What Shikimate Kinase Asks of a Small Binding Protein

The target is shikimate kinase from Hyphomicrobiales.

Target sequence: MTELIEPVSPTLTEQARAALGKRNLVLIGLMGAGKSAIGRLTAQALGVPFIDTDHEIERVSRMSISDLFAAYGEEEFRALETRVIKRLLKTGPRVVSTGGGAYINDRTRKHIKRGGLTLWLKADLDVLWDRVSKRDTRPLLKTENPRQTLENLMHARYPIYAEADLVVLSRDVRKEIVVEDVLAAIAGTIPEK

Starting binder, a 63-residue minibinder: SDYERENKAFVKKLKKKLKVTEKMVAYLEGKSDLSSLSKKEREALEFYRNAKQFYQNVIKEFE

Modelled complex:
């Protein structure tokens, strides 16, 4: 005597949440792409936790990223970064934003690919430069020609970021529009059981 | 598992660095008067004290 009521069509958010399943969503891309801002809003929309791996590294070490590089160098920093990221990705679901160099490191890239659905938040040089030049907190851009340094990073890293499962264009529009693009990209994937 | 093995290797490497760091702190602190340390010796002591704390913090997280 039980009647089945056909469910209302899922919203984009519901479709994206279902498609994500138990997986982490891992955002990769250059500084200025908006990974933390878009990641936090996407996590809110999906109803899952958000974490920034640089903040977790700072919590574990009790040092800023800048101080870690200065004191111990890139090799030691990358070793710690790899362990932090692998630990974070053992469980899910959550949205995880990563530092720009994390996906470039071979070991860390392998853990990220196994531990989540990867999304490249891609921006063109002009967009990246406009955002970074207004709040330059990155030591990599403290050079004689910082725009050229950013362009060189873009050319070196974009082929590697292109290995991500998904790509979404970060552009000079309201963040909600970019979040909708992220949700649409997720919703277009096949859920893992 | 691979995670546990890699984690133990990471911690073991850090413990070796911590031991060296602790010896350097003890050496510099063991001089008869800390106020007599040269500028370079005071900078080294500060570095090794900070490194000791850093290695201890990270080891605790992954141990």
């Amino acid at each position: 005597m039980t009647e089945l009521i056909e469910p209302v069509s899922p919203t984009l958010t519901e479709q994206a949440r279902a498609a994500l399943g138990k997986r982490n969503l891992v955002l990769i891309g250059l500084m200025g792409a908006g990974k933390s801002a878009i990641g936090r809003l996407t996590a809110q929309a999906l109803g899952v936790p958000f974490i920034d791996t640089d903040h977790e590294i700072e919590r574990v070490s009790r040092m800023s990223i800048s101080d870690l590089f200065a004191a111990y160098g890139e090799e030691e920093f990358r070793a710690l970064e790899t362990r932090v990221i692998k630990r974070l990705l053992k469980t899910g679901p959550r949205v995880v934003s990563t530092g720009g160099g994390a996906y470039i490191n071979d070991r860390t890239r392998k853990h990220i690919k196994r531990g989540g659905l990867t999304l490249w938040l891609k921006a063109d040089l002009d967009v990246l430069w406009d955002r970074v030049s207004k709040r330059d907190t990155r030591p990599l851009l403290k050079t004689e020609n910082p725009r050229q340094t950013l362009e060189n990073l873009m050319h070196a890293r974009y082929p590697i970021y292109a290995e991500a499962d998904l790509v979404v264009l970060s552009r000079d529009v309201r963040k909600e529009i970019v979040v909708e693009d992220v949700l649409a990209a997720i919703a277009g994937t096949i859920p893992e059981k | 598992s691979d995670y546990e093995r890699e984690n133990k290797a990471f911690v073991k490497k850090l413990k070796k660095k911590l031991k060296v760091t602790e010896k350097m702190v003890a050496y510099l602190e063991g001089k008869s008067d800390l106020s007599s340390l040269s500028k370079k010796e005071r900078e080294a002591l500060e570095f090794y004290r900070n490194a000791k704390q850093f290695y201890q913090n990270v080891i605790k997280e992954f141990e």

Structures and outcomes alike are computed, not measured: each effect comes from comparing how a structure prediction model scores the interfaces.

1. Take the starting binder as the reference. Is Y55→R, on the binder's second helix, likely to make it stickier toward the target? No, it is predicted to be much less sticky, so the starting binder stays the reference. Y55 hydrogen-bonds to the target's E76. Arginine's positive charge ought to suit that acidic residue, yet the model cannot settle on a placement for this variant, and the contacts don't tell us why.

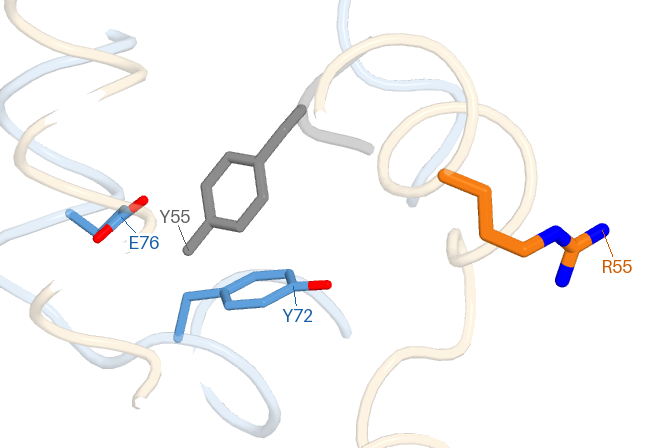
Y55→R near target residues Y72 and E76, with the old side chain gray, the new one orange and the target blue, the variant being laid onto the earlier design's pose. Only one of the repeated predictions is pictured each time, with dashes for its possible hydrogen bonds; the discussion ignores those that don't recur across predictions.

2. How is the thermodynamic favourability of binding affected by F54→Y, one position earlier on the same helix? It is predicted to go up, and this variant becomes the reference. F54 packs against the target's S61, M63, L68 and Y72, and Y54 keeps all four contacts. What is new lies nearby: the backbone of the binder's A51 now hydrogen-bonds to the target's Y72. That extra bond may account for some of the gain.

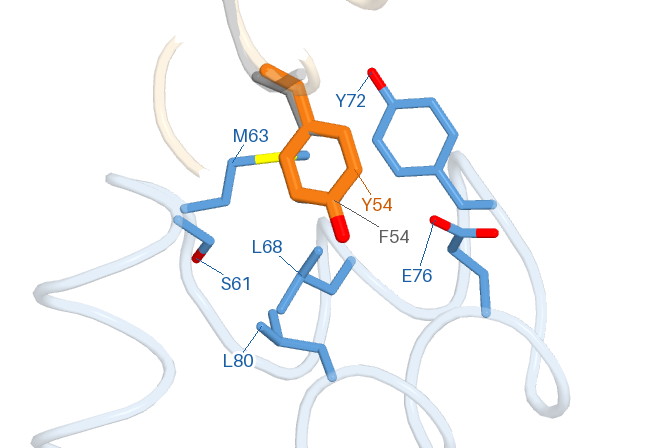
F54→Y beside target residues S61, M63, L68, Y72, E76 and L80.

3. Before I put E61→M on the order sheet, tell me: does it hurt binding to the target? Yes, binding is predicted to suffer, and the reference stands. E61, near the end of helix 2, forms salt bridges with the target's R59 and R87, although the target's acidic E56 is also close. M61 still packs on V60 and R87 but has no charge to offer those arginines. The backbone bonds from position 61 to R87 and from A51 to Y72 disappear too. Losing the charge pairing is the likeliest reason for the drop.

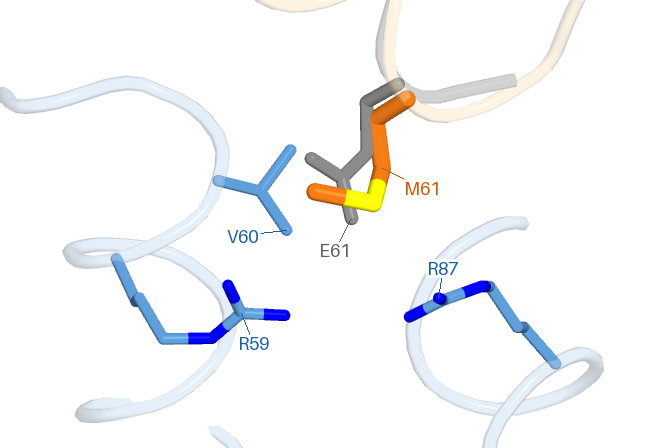
E61→M beside target residues R59, V60 and R87.

4. Is the pair F10→I and A51→F likely to make the binder stickier? No, the prediction is for far less stickiness, and the reference is kept. On helix 1, F10 packs on the target's A79, L80 and R83; on helix 2, A51 sits against Y72. The first mutation removes an aromatic ring and the second adds one. With both in place the model finds no dependable docking, and this variant cannot say which of them is responsible.

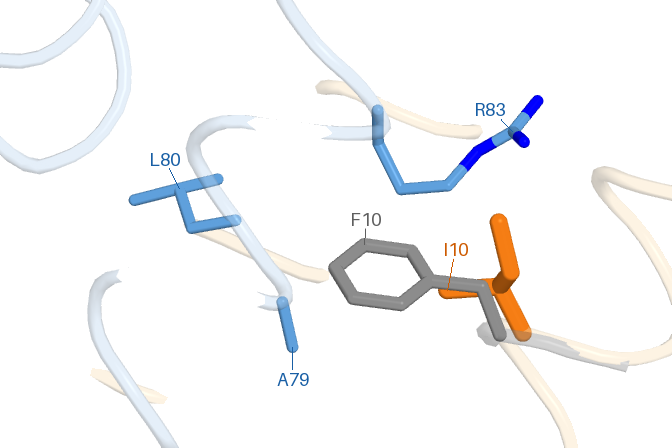
F10→I near target residues A79, L80 and R83, with the variant laid onto the earlier design's pose.

5. How is the favourability of binding affected by Y3→Q, near the start of helix 1? It is predicted to go down sharply, so the reference holds. Y3 lies against three basic target residues, K86, R87 and K90. Glutamine is polar but has no aromatic ring, and a ring can rest well against the long side chains of lysine and arginine. Its loss probably matters here, since no trustworthy pose remains.

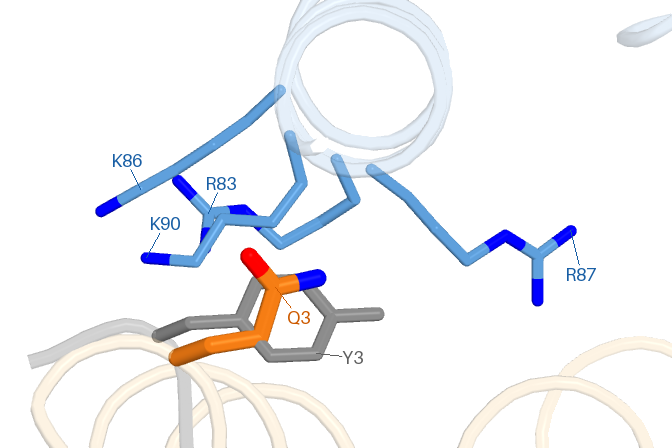
Y3→Q near target residues R83, K86, R87 and K90.

6. Before E6→D goes on the order sheet: does it hurt binding? Yes, binding is expected to weaken, and the reference remains. Both side chains are negative, but aspartate is shorter. E6, on helix 1, has a salt bridge with the target's R83; D6 pairs with K86 instead. The A51 backbone bond to Y72 is also lost. The shorter reach probably costs the binder its R83 partner.

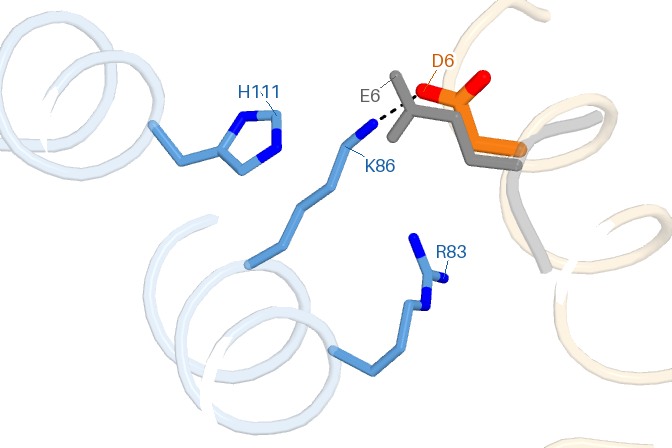
E6→D near target residues R83, K86 and H111.

7. Is F62→Y, next to the binder's C-terminus, likely to make it stickier? No, it is predicted to be far less sticky, and the reference is unchanged. F62 packs on the target's R83, V84 and R87. Tyrosine keeps the ring and adds only a hydroxyl, yet the model loses its confidence in the docking. Perhaps this spot tolerates the extra polar group poorly, but no contacts are available to confirm it.

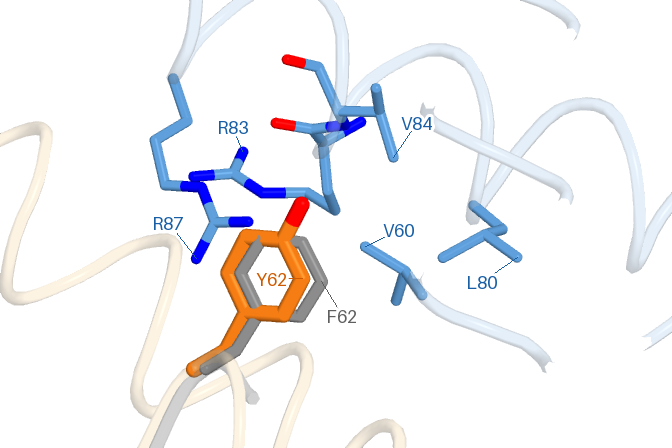
F62→Y near target residues V60, L80, R83, V84 and R87.

8. How is favourability affected when Y3→D and F62→L are made together? It is predicted to fall steeply, leaving the reference in place. Aspartate's negative charge might look attractive beside K86, R87 and K90, and leucine is still greasy beside R83, V84 and R87. But both aromatic rings are gone, and the complex has no reliable predicted arrangement. The loss of the rings is a plausible cause; the share owed to each mutation is unknown.

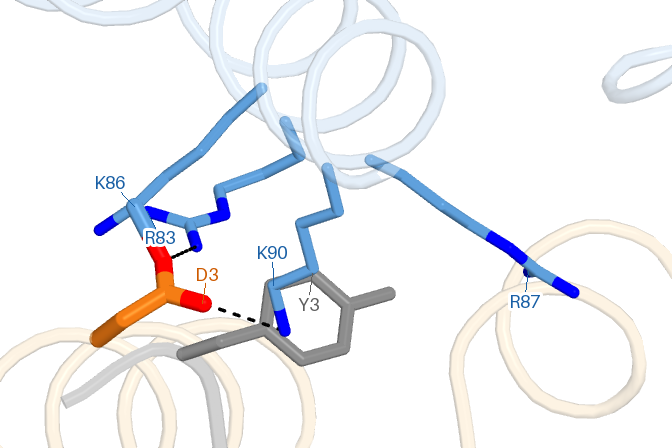
Y3→D near target residues R83, K86, R87 and K90.

9. Before I order E61→R: does it hurt binding? Yes, binding is predicted to suffer badly, and the reference stays. The glutamate that pairs with the target's R59 and R87 becomes a positive residue facing two other positive ones. Repulsion is the likely trouble, and the model no longer commits to a pose.

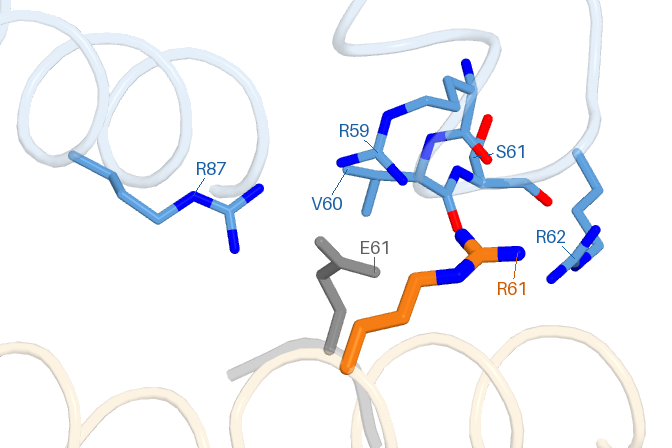
E61→R near target residues R59, V60, S61, R62 and R87, with the variant laid onto the earlier design's pose.

10. Is N7→L, on helix 1, likely to make the binder stickier? No, much less sticky by prediction, so the reference carries on. N7 hydrogen-bonds to the target's R83. Leucine's side chain cannot hydrogen-bond, which may be why the predicted docking falls apart.

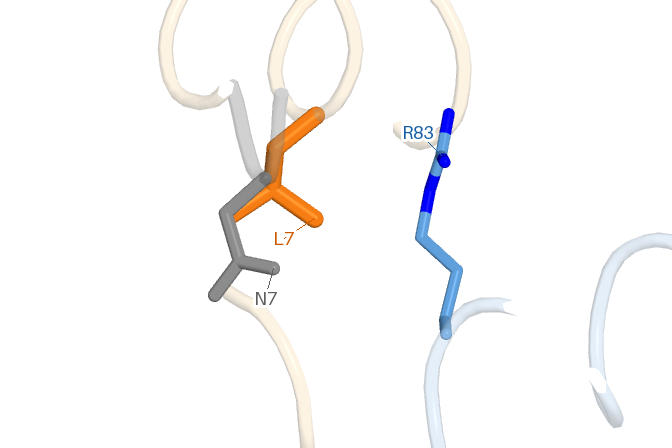
N7→L near target residue R83.

11. How is favourability affected by E61→R combined with F62→L? It is predicted to drop heavily, and the reference survives. The pair puts positive charge before R59 and R87 and takes the ring away from R83, V84 and R87. No firm pose emerges. E61→R gives a large predicted loss by itself, so this result says little about what F62→L adds.

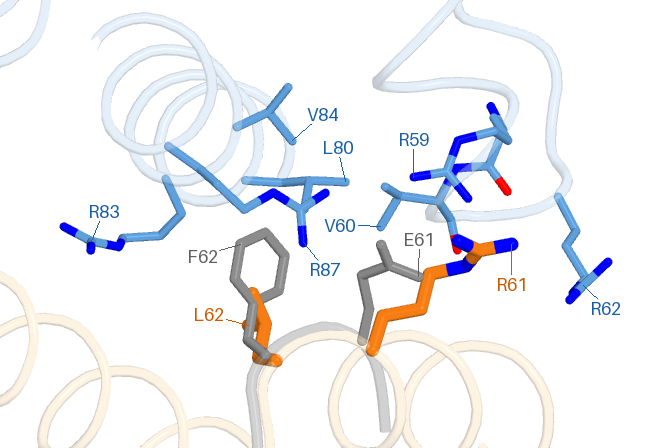
E61→R and F62→L near target residues R59, V60, R62, L80, R83, V84 and R87, with the variant laid onto the earlier design's pose.

12. Before E61→Q is ordered: does it hurt binding? Yes, the prediction is weaker binding, with no change of reference. Glutamine is close to glutamate in size but neutral. Q61 still packs on V60 and keeps its backbone bond to R87, and the binder's Y55 gains a hydrogen bond to E76. Against that, both salt bridges go, as does the A51 backbone bond to Y72. The missing negative charge is the likeliest cost.

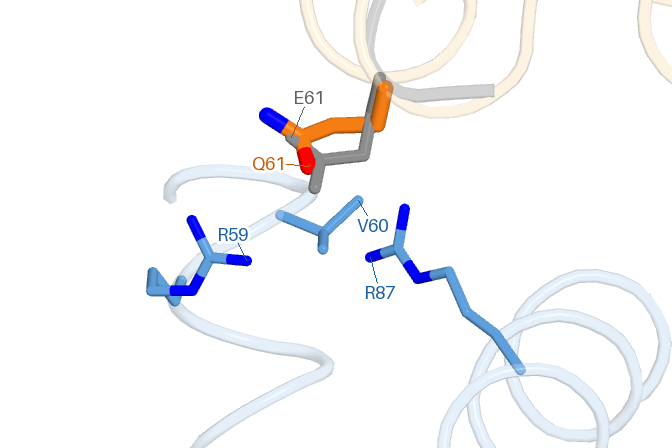
E61→Q near target residues R59, V60 and R87.

13. Is Y55→R likely to make the binder stickier now that the reference carries Y54? Yes, far stickier by prediction, and this variant becomes the reference. Y55 makes only slight contact with the target's E76 here, whereas R55 forms a salt bridge with it, a natural match of opposite charges. The same mutation failed on the starting binder, which differs only in having F54. So the background seems to matter, though the contacts don't show how.

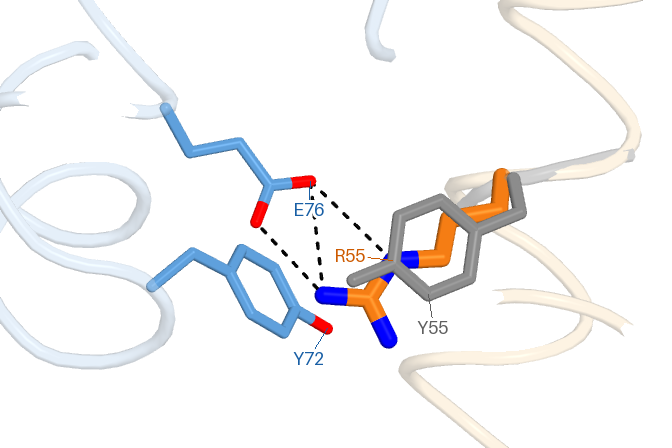
Y55→R near target residues Y72 and E76.

14. How is favourability affected by F10→Y together with N57→Y? It is predicted to go up, and the double variant is the new reference. Y10 keeps the packing on A79, L80 and R83. On helix 2, N57 had little hold on the target, while Y57 both packs on and hydrogen-bonds to R62. Elsewhere, Y54 gains a hydrogen bond to E76 and V58 now packs on S61. The new contacts at R62 may help, but the two mutations' contributions can't be separated.

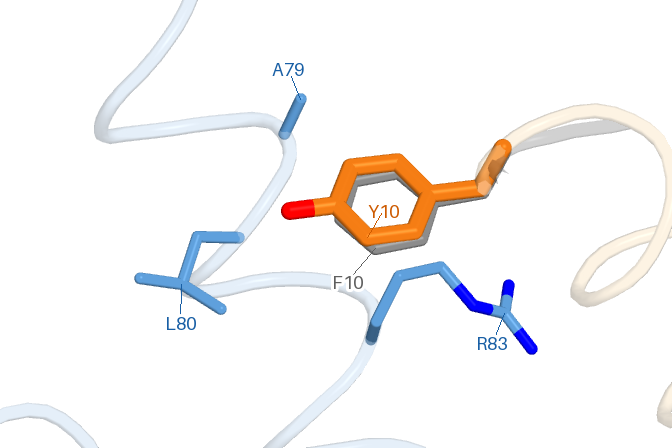
F10→Y near target residues A79, L80 and R83.

15. Before A51→F goes on the order sheet: does it hurt binding? Yes, severely, by prediction, and the reference is retained. Small A51 packs against the target's Y72 and bonds to it through its backbone. Phenylalanine is much bulkier and probably doesn't fit, since the model offers no convincing pose.

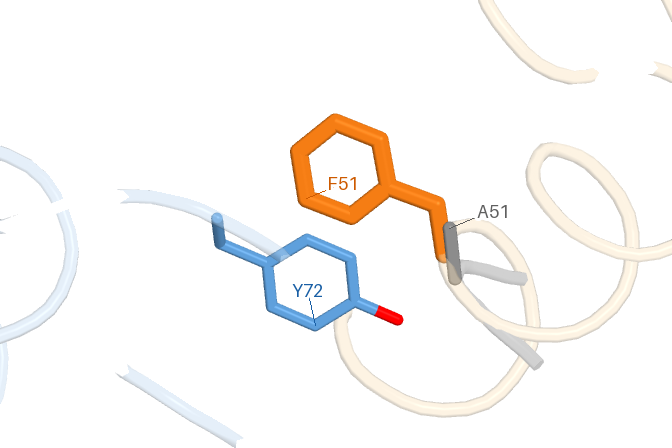
A51→F near target residue Y72.

The overall best is therefore the reference with F54→Y, Y55→R, F10→Y and N57→Y, predicted to bind far better than the starting binder.

Final binder: SDYERENKAYVKKLKKKLKVTEKMVAYLEGKSDLSSLSKKEREALEFYRNAKQYRQYVIKEFE

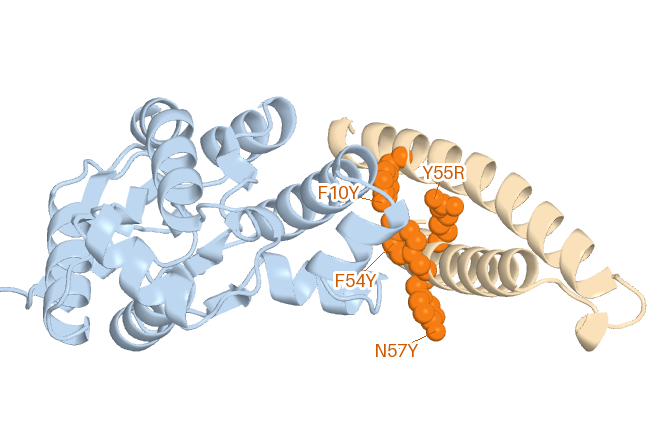
The whole final complex, with the target pale blue, the binder pale orange and the side chains that differ from the start as orange spheres.

So what does this target want from a binder? Much of its surface here is basic, and the predictions favor meeting it with well-placed negative charge: glutamate at 61 for R59 and R87, and glutamate rather than the shorter aspartate at 6 for R83. At 61, neutral replacements look worse and a positive one much worse. The acidic E76 wants the reverse, and R55 and K17 both pair with it, although R55 is favored only alongside Y54.

Aromatic rings matter too. Keep tyrosine at 3 and phenylalanine at 62, where even tyrosine is disfavored. Tyrosine does well at 54, and it is at least compatible with 10 and 57, which were changed together. Keep asparagine at 7 for its hydrogen bond to R83, and a small residue at 51, against Y72. F47 and V58 also pack on the target, but no variant tests them.